# Reading a nanobody interface on a RelE/ParE family toxin

The target is a type II toxin-antitoxin system toxin of the RelE/ParE family, from a Flavobacteriales bacterium; the sequence used here may be one domain of a longer protein. Toxins of this kind are normally held in check by a partner antitoxin made by the same cell. The binder is a nanobody, a single antibody domain of 122 residues. Every structure and every binding outcome below is computed, and none has been measured in a laboratory.

Target sequence: MNVIWSAWALAQLEQLHDWHCAEASQEVADRIVVEIFAVTRQLEELPYSGQFEPWLEHQGLGHRRVVVGNYKVVYRVLEEEVRIVDVFDSRQDPDKMTV

Starting binder sequence: QVQLVESGGGLVQAGGSLRLSCAASGSTSSIKAVGWYRQAPGKQRELVAVIFSSRIKAYADSVEGRSTISSDNAKNTVYLQLSSLKPEDTAVYYCNAAANLESDDDWLESYWGQGTQVTVSS

Here is the predicted structure of the unmutated complex.
């Protein structure tokens, strides 16, 4: 199944890379980005493998998540594609998830 | 629409180098990220490196210290320089672009090239 990114989710991935470069190292930042892309390969084959995101259940839009370290890769499965809607730091206020 | 054409693959001796090119055409100003992927026979396609339009770059551990991704915006081309090549680097290399939809810039569409074969002999 095709996996596409929202512009917001891609921007979050860029921001987390910058943050880890500043707070740790480029090697750490690179590993997190690569791990997130590796998990999205799983979604191409197994689009329903992520659990439902409880914080977004009230919207009724079927949001799911895959956890990578401290990050949630938040997505929806539509008829012909998986849409990644956010990459969210789970240590932040969950009300700040953008969907 | 974005079209991608890879080139620069071939047969190379272990320890050698190659420069792969991903030439983009069409709506190239809408591209937000370009990634190089590879797929060896019987394996899943894996990310090798990505460059964002913001200049941020990230590399897989398997090529760390042996690869450089770069862009030439005047030519709409992204390069992957591979050095110290190993037989394990043998794969088809694909480029991928994430680009804004023309009618809705809140979403990115994914475009793939046809791939270029890299074969590293021992």

Residues are numbered in order along each chain as shown, not by an antibody numbering scheme.

## The site and the starting interface

The site on the target combines helices with the edge of a strand. The helices supply a nonpolar surface that includes Leu10, Val33, Val34 and Phe37, with charged and polar residues such as Glu14, His17, Asp30 and Arg31 around it. The strand segment contributes Val3, Ile4 and Trp5, and Arg83 lies nearby on another strand.

Two binder loops do most of the work. In CDR2, Val50 and Phe52 lie against the helices, Ser54 hydrogen-bonds to target Glu14, and Ile56, Lys57 and Ala58 continue along the same face. Just past the loop, binder Asp61 forms a salt bridge with target Arg31. In CDR3, Asp106 and Leu108 pair backbone to backbone with target Ala7 and Trp5, while Trp107 covers Ile4, Trp5, Ser6 and Arg83.

The starting design is the first current lead. Each step below changes the current lead, and a variant replaces it only where the text says so.

## CDR2 against Asp30, Val33 and Phe37

Step 1 is a single substitution, alanine 58 to arginine. Binding to the target is what is assessed, and this variant is predicted to bind far less strongly than the current lead. Ala58 is a small side chain resting against target Asp30 and Val33. With arginine there, the modelling gives no trustworthy placement, so the new contacts are unknown. A likely reason for the drop is that a long, charged side chain does not suit a spot filled by a methyl group. The lead keeps Ala58.

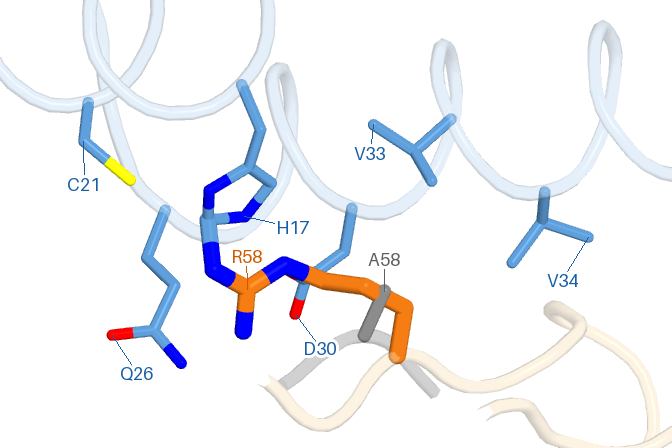
Alanine 58 to arginine, near target residues Asp30 and Val33; the old side chain is gray, the new one orange and the target's residues blue. In every panel, a dashed line is a polar contact in that particular model; only those that persist from model to model count as bonds in the text.

Step 2 returns to the same position with alanine 58 to lysine. Predicted affinity class: severely compromised. The contacts at stake are again those of Ala58 with target Asp30 and Val33, and again no reliable arrangement emerges for the replacement. Lysine is also long and positively charged, so the inference from arginine fits here too. The lead is unchanged.

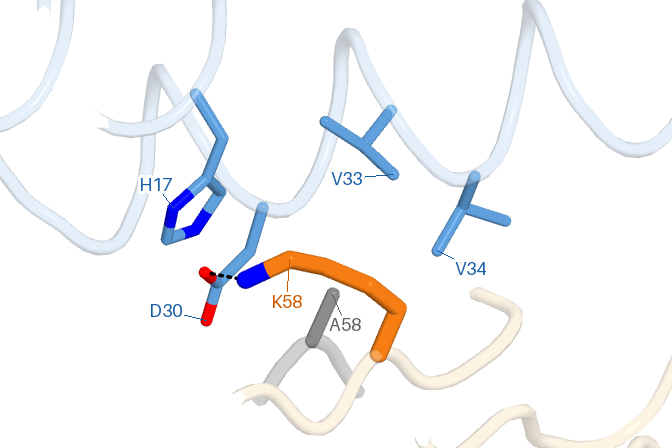
Alanine 58 to lysine, with target residues His17, Asp30, Val33 and Val34.

Step 3 moves to the start of CDR2, with valine 50 to aspartate. Given this substitution, the variant is expected to fall short of the current lead in binding the target. Val50 sits against target Phe37, a nonpolar side chain meeting an aromatic ring. The model does not settle on a dependable pose for Asp50. Placing a negative charge where a nonpolar contact had been is the probable cost. Val50 stays.

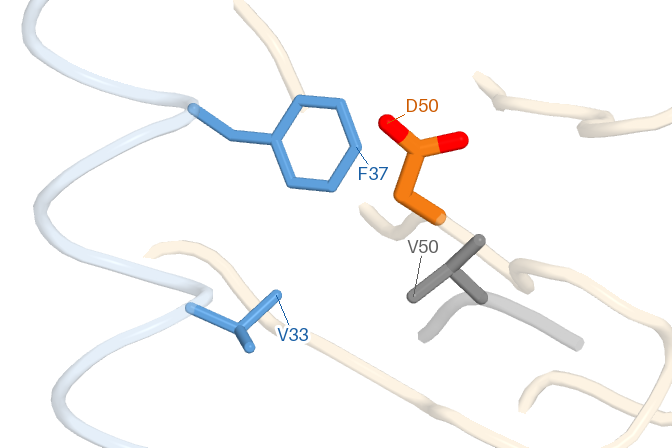
Valine 50 to aspartate, with target residues Val33 and Phe37.

## CDR3 along the target strand

Step 4 is leucine 108 to glutamate. The variant is predicted to bind the target much less strongly than the current lead. Leu108 does two jobs: its backbone pairs with the backbone of target Trp5, and its side chain nestles among Trp5, Ser6, Ala7 and Leu10. No pose for Glu108 can be relied on, so what becomes of those contacts is unclear. A charged side chain is probably a poor match for this mostly nonpolar patch. Leu108 remains in the lead.

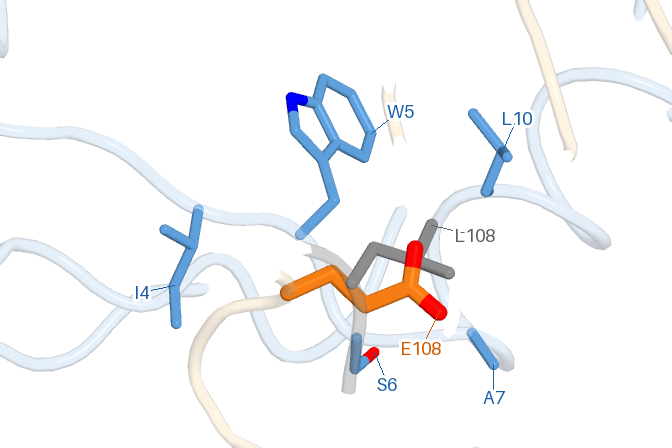
Leucine 108 to glutamate, laid onto the earlier design's pose, with target residues Ile4, Trp5, Ser6, Ala7 and Leu10.

Step 5 is aspartate 106 to serine. Predicted affinity class: greatly improved. Asp106 holds a backbone-to-backbone hydrogen bond with target Ala7, and Ser106 holds the same one. The listed contacts therefore do not explain the gain. Removing a negative charge may be part of it, but that is only a guess. The variant becomes the current lead, and Ser106 is carried forward.

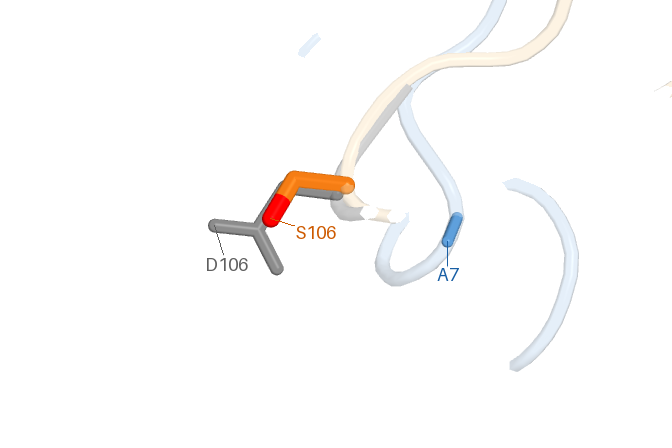
Aspartate 106 to serine, beside target residue Ala7.

## CDR2 across the helices

Step 6 combines three substitutions: phenylalanine 52 to glutamine, isoleucine 56 to tryptophan and tyrosine 59 to glycine. The variant is expected to fall far short of the current lead in binding the target. Phe52 had lain across target Leu10, Leu13, Glu14 and Phe37. Gln52 keeps only Leu10 as a packing partner, though its side chain hydrogen-bonds to the backbone of Leu10 and to Glu14. Trp56 trades the contact with Glu14 for Val33 and Phe37 and keeps His17. At position 59, the backbone hydrogen bond to target Asp30 disappears.

Elsewhere, binder Arg45 and Arg55 gain salt bridges with target Glu44 and Glu14, while Ala58 loses its contact with Val33. The new polar contacts evidently do not make up for the rest in the prediction, but the three changes cannot be separated. None is kept.

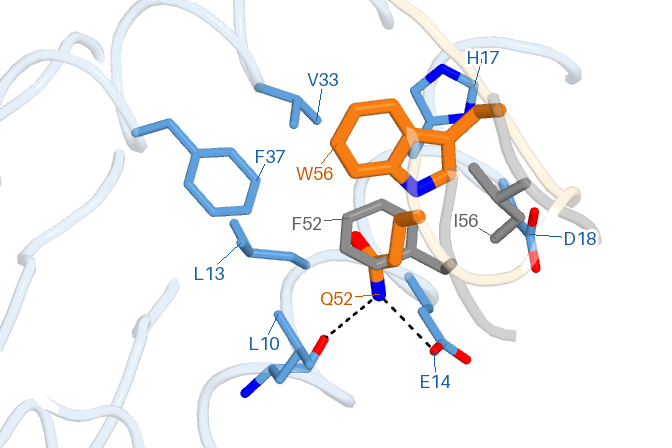
Phenylalanine 52 to glutamine and isoleucine 56 to tryptophan, with target residues Leu10, Glu14, His17, Val33 and Phe37.

Step 7 tests position 52 alone, with phenylalanine 52 to isoleucine. Binding is predicted to be about as strong as the current lead's. Ile52 still covers target Leu10, Glu14 and Phe37 but no longer reaches Leu13. Around it, the backbone of binder Arg45 gains a hydrogen bond to target Arg41, Arg55 gains a salt bridge with Glu14, and Tyr59 loses its backbone hydrogen bond to Asp30. One nonpolar side chain replacing another probably explains why so little changes. The lead keeps Phe52.

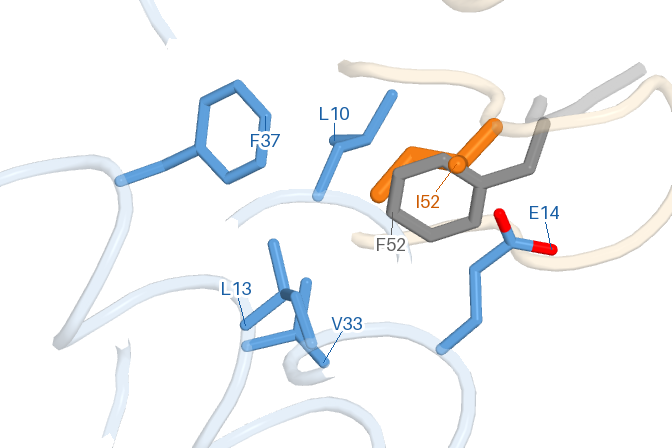
Phenylalanine 52 to isoleucine, with target residues Leu10, Leu13, Glu14 and Phe37.

## The edges of both loops

Step 8 brings together tyrosine 59 to glutamate, serine 106 to isoleucine and glutamate 109 to serine. Predicted affinity class: essentially unaltered. Positions 59 and 106 keep their backbone hydrogen bonds, to target Asp30 and Ala7 respectively. Glu109 had sat near target Glu81, a pairing of like charges, and Ser109 makes no lasting contact with the target. Small gains appear elsewhere: Arg45 with Glu44, Ala60 with Val34, and Trp107 with Ile84. The preserved backbone bonds fit the flat result, though opposing effects could also be hidden within the trio. The lead stands.

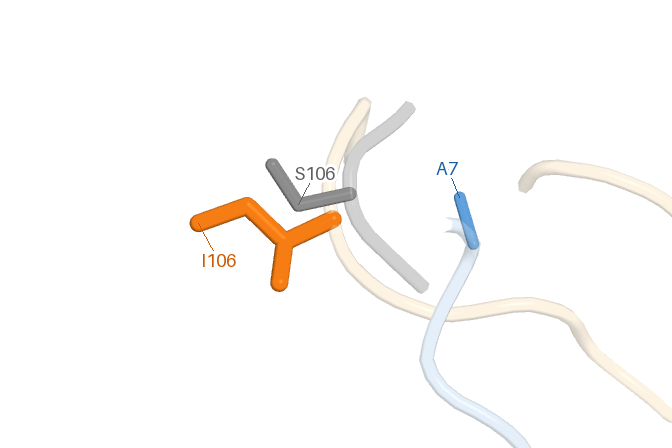
Serine 106 to isoleucine, beside target residue Ala7.

Step 9 is isoleucine 56 to threonine. Given this substitution, the variant is expected to surpass the current lead in binding the target. Ile56 rests against target Glu14 and His17. Thr56 keeps both contacts and adds a hydrogen bond to Glu14. A small side chain with a hydroxyl group probably suits these polar neighbors better than a purely nonpolar one. Thr56 joins Ser106 in the current lead.

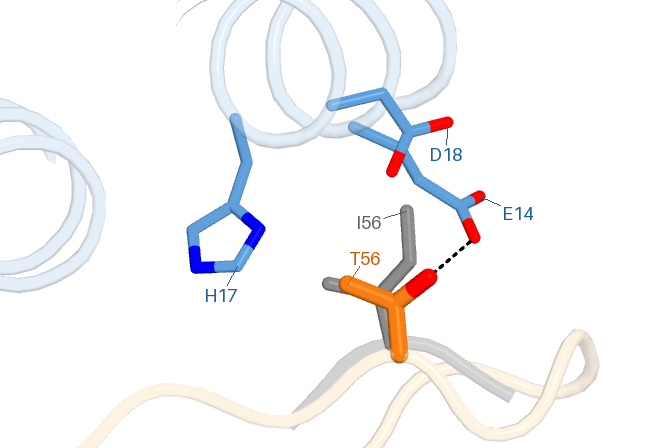
Isoleucine 56 to threonine, with target residues Glu14 and His17.

## Position 107, and position 50 again

Step 10 is tryptophan 107 to methionine. The variant is predicted to bind the target about as strongly as the current lead. Trp107 touches target Ile4, Trp5, Ser6 and Arg83; Met107 keeps all of these except Trp5. Methionine is nonpolar too, which may be why the smaller side chain costs little. On this result alone, Trp107 stays.

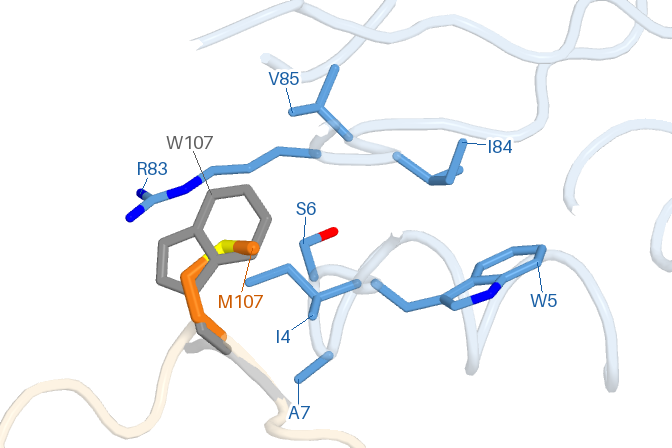
Tryptophan 107 to methionine, with target residues Ile4, Trp5, Ser6 and Arg83.

Step 11 is valine 50 to isoleucine. Predicted affinity class: roughly unaltered. Ile50 remains against target Phe37, as Val50 was, while neighboring Phe52 loses its own contact with that ring. The nonpolar character of the position is preserved, in contrast to the aspartate tried earlier, and that likely accounts for the difference between the two. Val50 is retained.

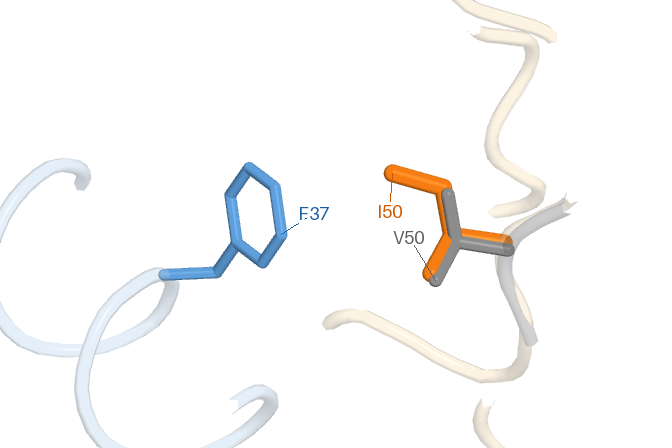
Valine 50 to isoleucine, beside target residue Phe37.

## The backbone pairing in CDR3

Step 12 is leucine 108 to proline. The variant is expected to fall well short of the current lead in binding the target. The backbone pairing with target Trp5 is gone, and so are the side-chain contacts with Trp5 and Leu10. Pro108 touches only Ser6 and Ala7. Trp107 picks up Ile84 and Val85, but Phe52 lets go of Leu10. Losing the backbone bond along with much of the nonpolar contact is the probable reason. Leu108 holds its place.

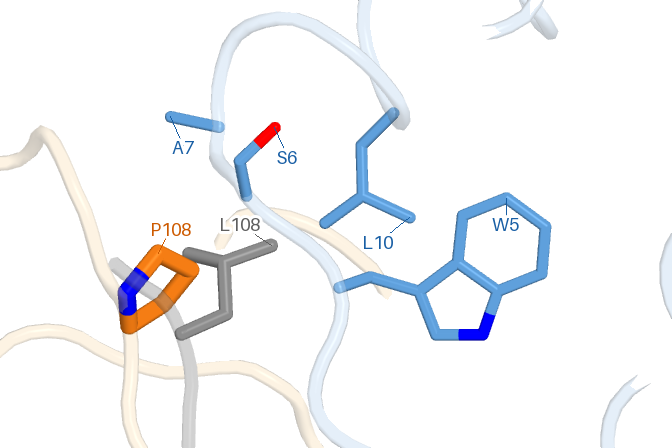
Leucine 108 to proline, with target residues Trp5, Ser6, Ala7 and Leu10.

Step 13 combines tyrosine 59 to alanine, serine 106 to tyrosine and tryptophan 107 to histidine. It is predicted to bind the target far less strongly than the current lead. Ala59 keeps the backbone hydrogen bond to target Asp30, and Tyr106 keeps the one with Ala7 while also touching Ser6. His107 gains a hydrogen bond to Arg83 but gives up Ile4, Trp5 and Ser6. The whole binder also shifts on the target. The lost contacts at 107 may contribute, yet the trio offers no way to assign blame. Nothing is carried forward.

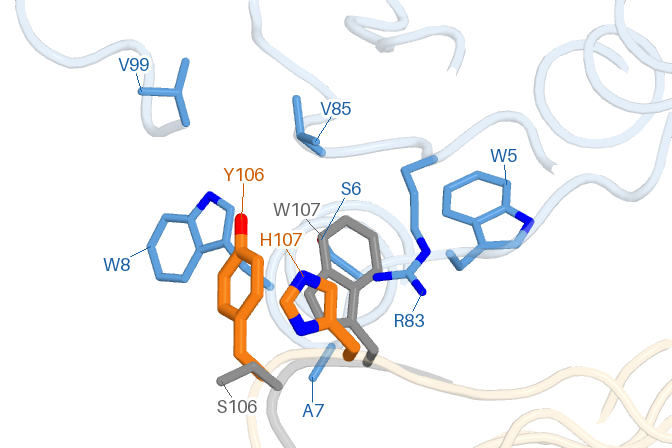
Serine 106 to tyrosine and tryptophan 107 to histidine, with target residues Trp5, Ser6, Ala7 and Arg83.

## The charged rim around Glu81

Step 14 makes three substitutions: lysine 57 to threonine, leucine 101 to arginine and tryptophan 107 to methionine. Predicted affinity class: improved. Lys57 offers a backbone hydrogen bond to target His17; with Thr57, the backbone bonds to both His17 and Gln26. Leu101 has no lasting contact, whereas Arg101 forms a salt bridge with target Glu81, despite sitting near the like-charged Arg83. Met107 again keeps Ile4, Ser6 and Arg83 and gives up Trp5.

Since methionine 107 alone made little difference earlier, the gain more likely involves position 57, position 101 or the combination, but neither of those was tested alone. All three enter the current lead.

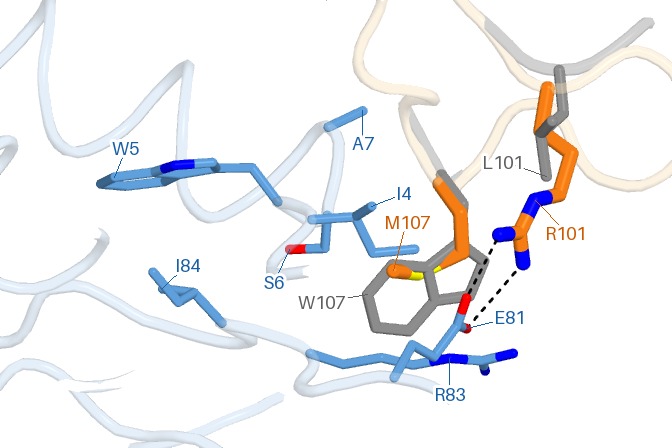
Leucine 101 to arginine and tryptophan 107 to methionine, with target residues Ile4, Ser6, Glu81 and Arg83.

Step 15 is aspartate 105 to proline. Given this substitution, the variant is expected to roughly equal the current lead in binding the target. Both Asp105 and Pro105 make only glancing contact with target Ala7, so there is little at this position to gain or lose. Asp105 stays.

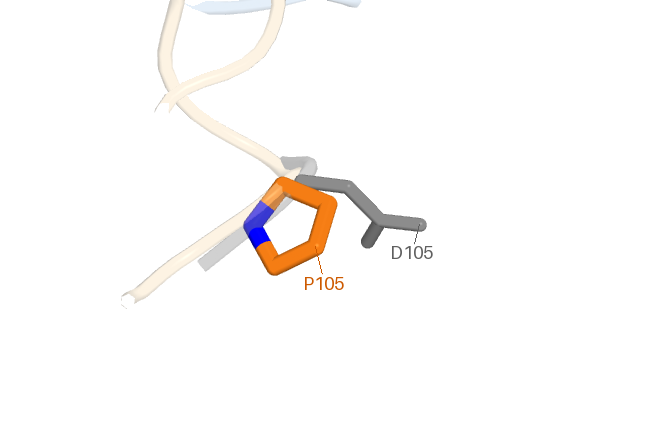
Aspartate 105 to proline, where no target residue is close enough to be drawn.

Step 16 joins lysine 32 to arginine, serine 103 to aspartate and methionine 107 to leucine. Binding to the target is predicted to be about as strong as the current lead's. Position 32 only grazes target Leu10 before and after, and position 103 has no steady partner either way. Leu107 keeps Ser6 and Arg83 but loses Ile4. That modest loss, within a nonpolar swap, fits the flat result. The lead is not replaced.

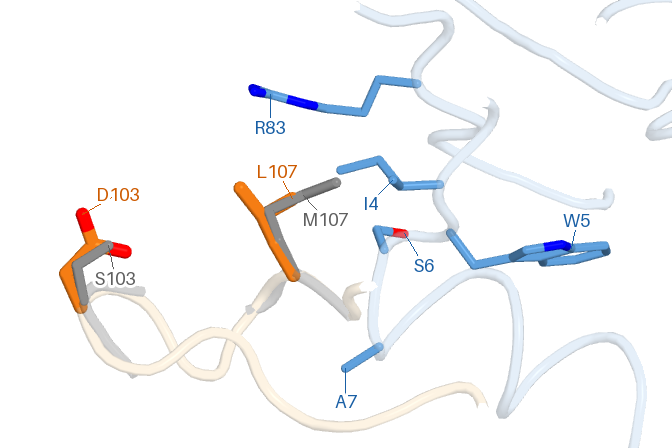
Serine 103 to aspartate and methionine 107 to leucine, with target residues Ile4, Ser6 and Arg83.

## The best design

The best design overall is the one from step 14. It differs from the start by threonine 56, threonine 57, arginine 101, serine 106 and methionine 107, and it is predicted to bind far more strongly than the starting design.

Best binder sequence: QVQLVESGGGLVQAGGSLRLSCAASGSTSSIKAVGWYRQAPGKQRELVAVIFSSRTTAYADSVEGRSTISSDNAKNTVYLQLSSLKPEDTAVYYCNAAANRESDDSMLESYWGQGTQVTVSS

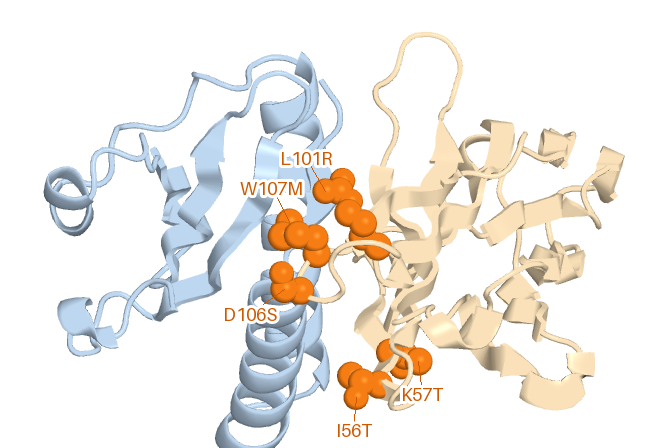
The whole final complex, with the target in pale blue, the binder in pale orange and the side chains that differ from the start as orange spheres.

## What this target wants from a binder

The predictions favor a nonpolar core in CDR2. Position 50 should carry valine or isoleucine against target Phe37, and aspartate is best avoided. Position 52 accepts phenylalanine or isoleucine over Leu10, Glu14 and Phe37; glutamine appeared only in a poor combination, so its own effect is unknown. Position 58 calls for something as small as alanine, since both long, positively charged side chains did badly.

Toward Glu14 and His17, a more polar surface is favored. Threonine 56 is the clearest case, having been tested alone. Threonine 57 and arginine 101, the latter facing Glu81, look promising but arrived together. Position 59 remains unsettled, because it changed only alongside other residues.

In CDR3, leucine 108 is the anchor, combining a backbone bond to Trp5 with nonpolar contact; glutamate and proline both cost a great deal. Position 106 favors serine over aspartate, for reasons the contacts do not reveal. Position 107 takes tryptophan or methionine about equally, and probably leucine, while histidine is doubtful. The broad lesson is to match nonpolar side chains to the helix face and the Trp5 strand, keep the backbone pairing intact, and save polar or charged groups for the rim, where target residues can answer them.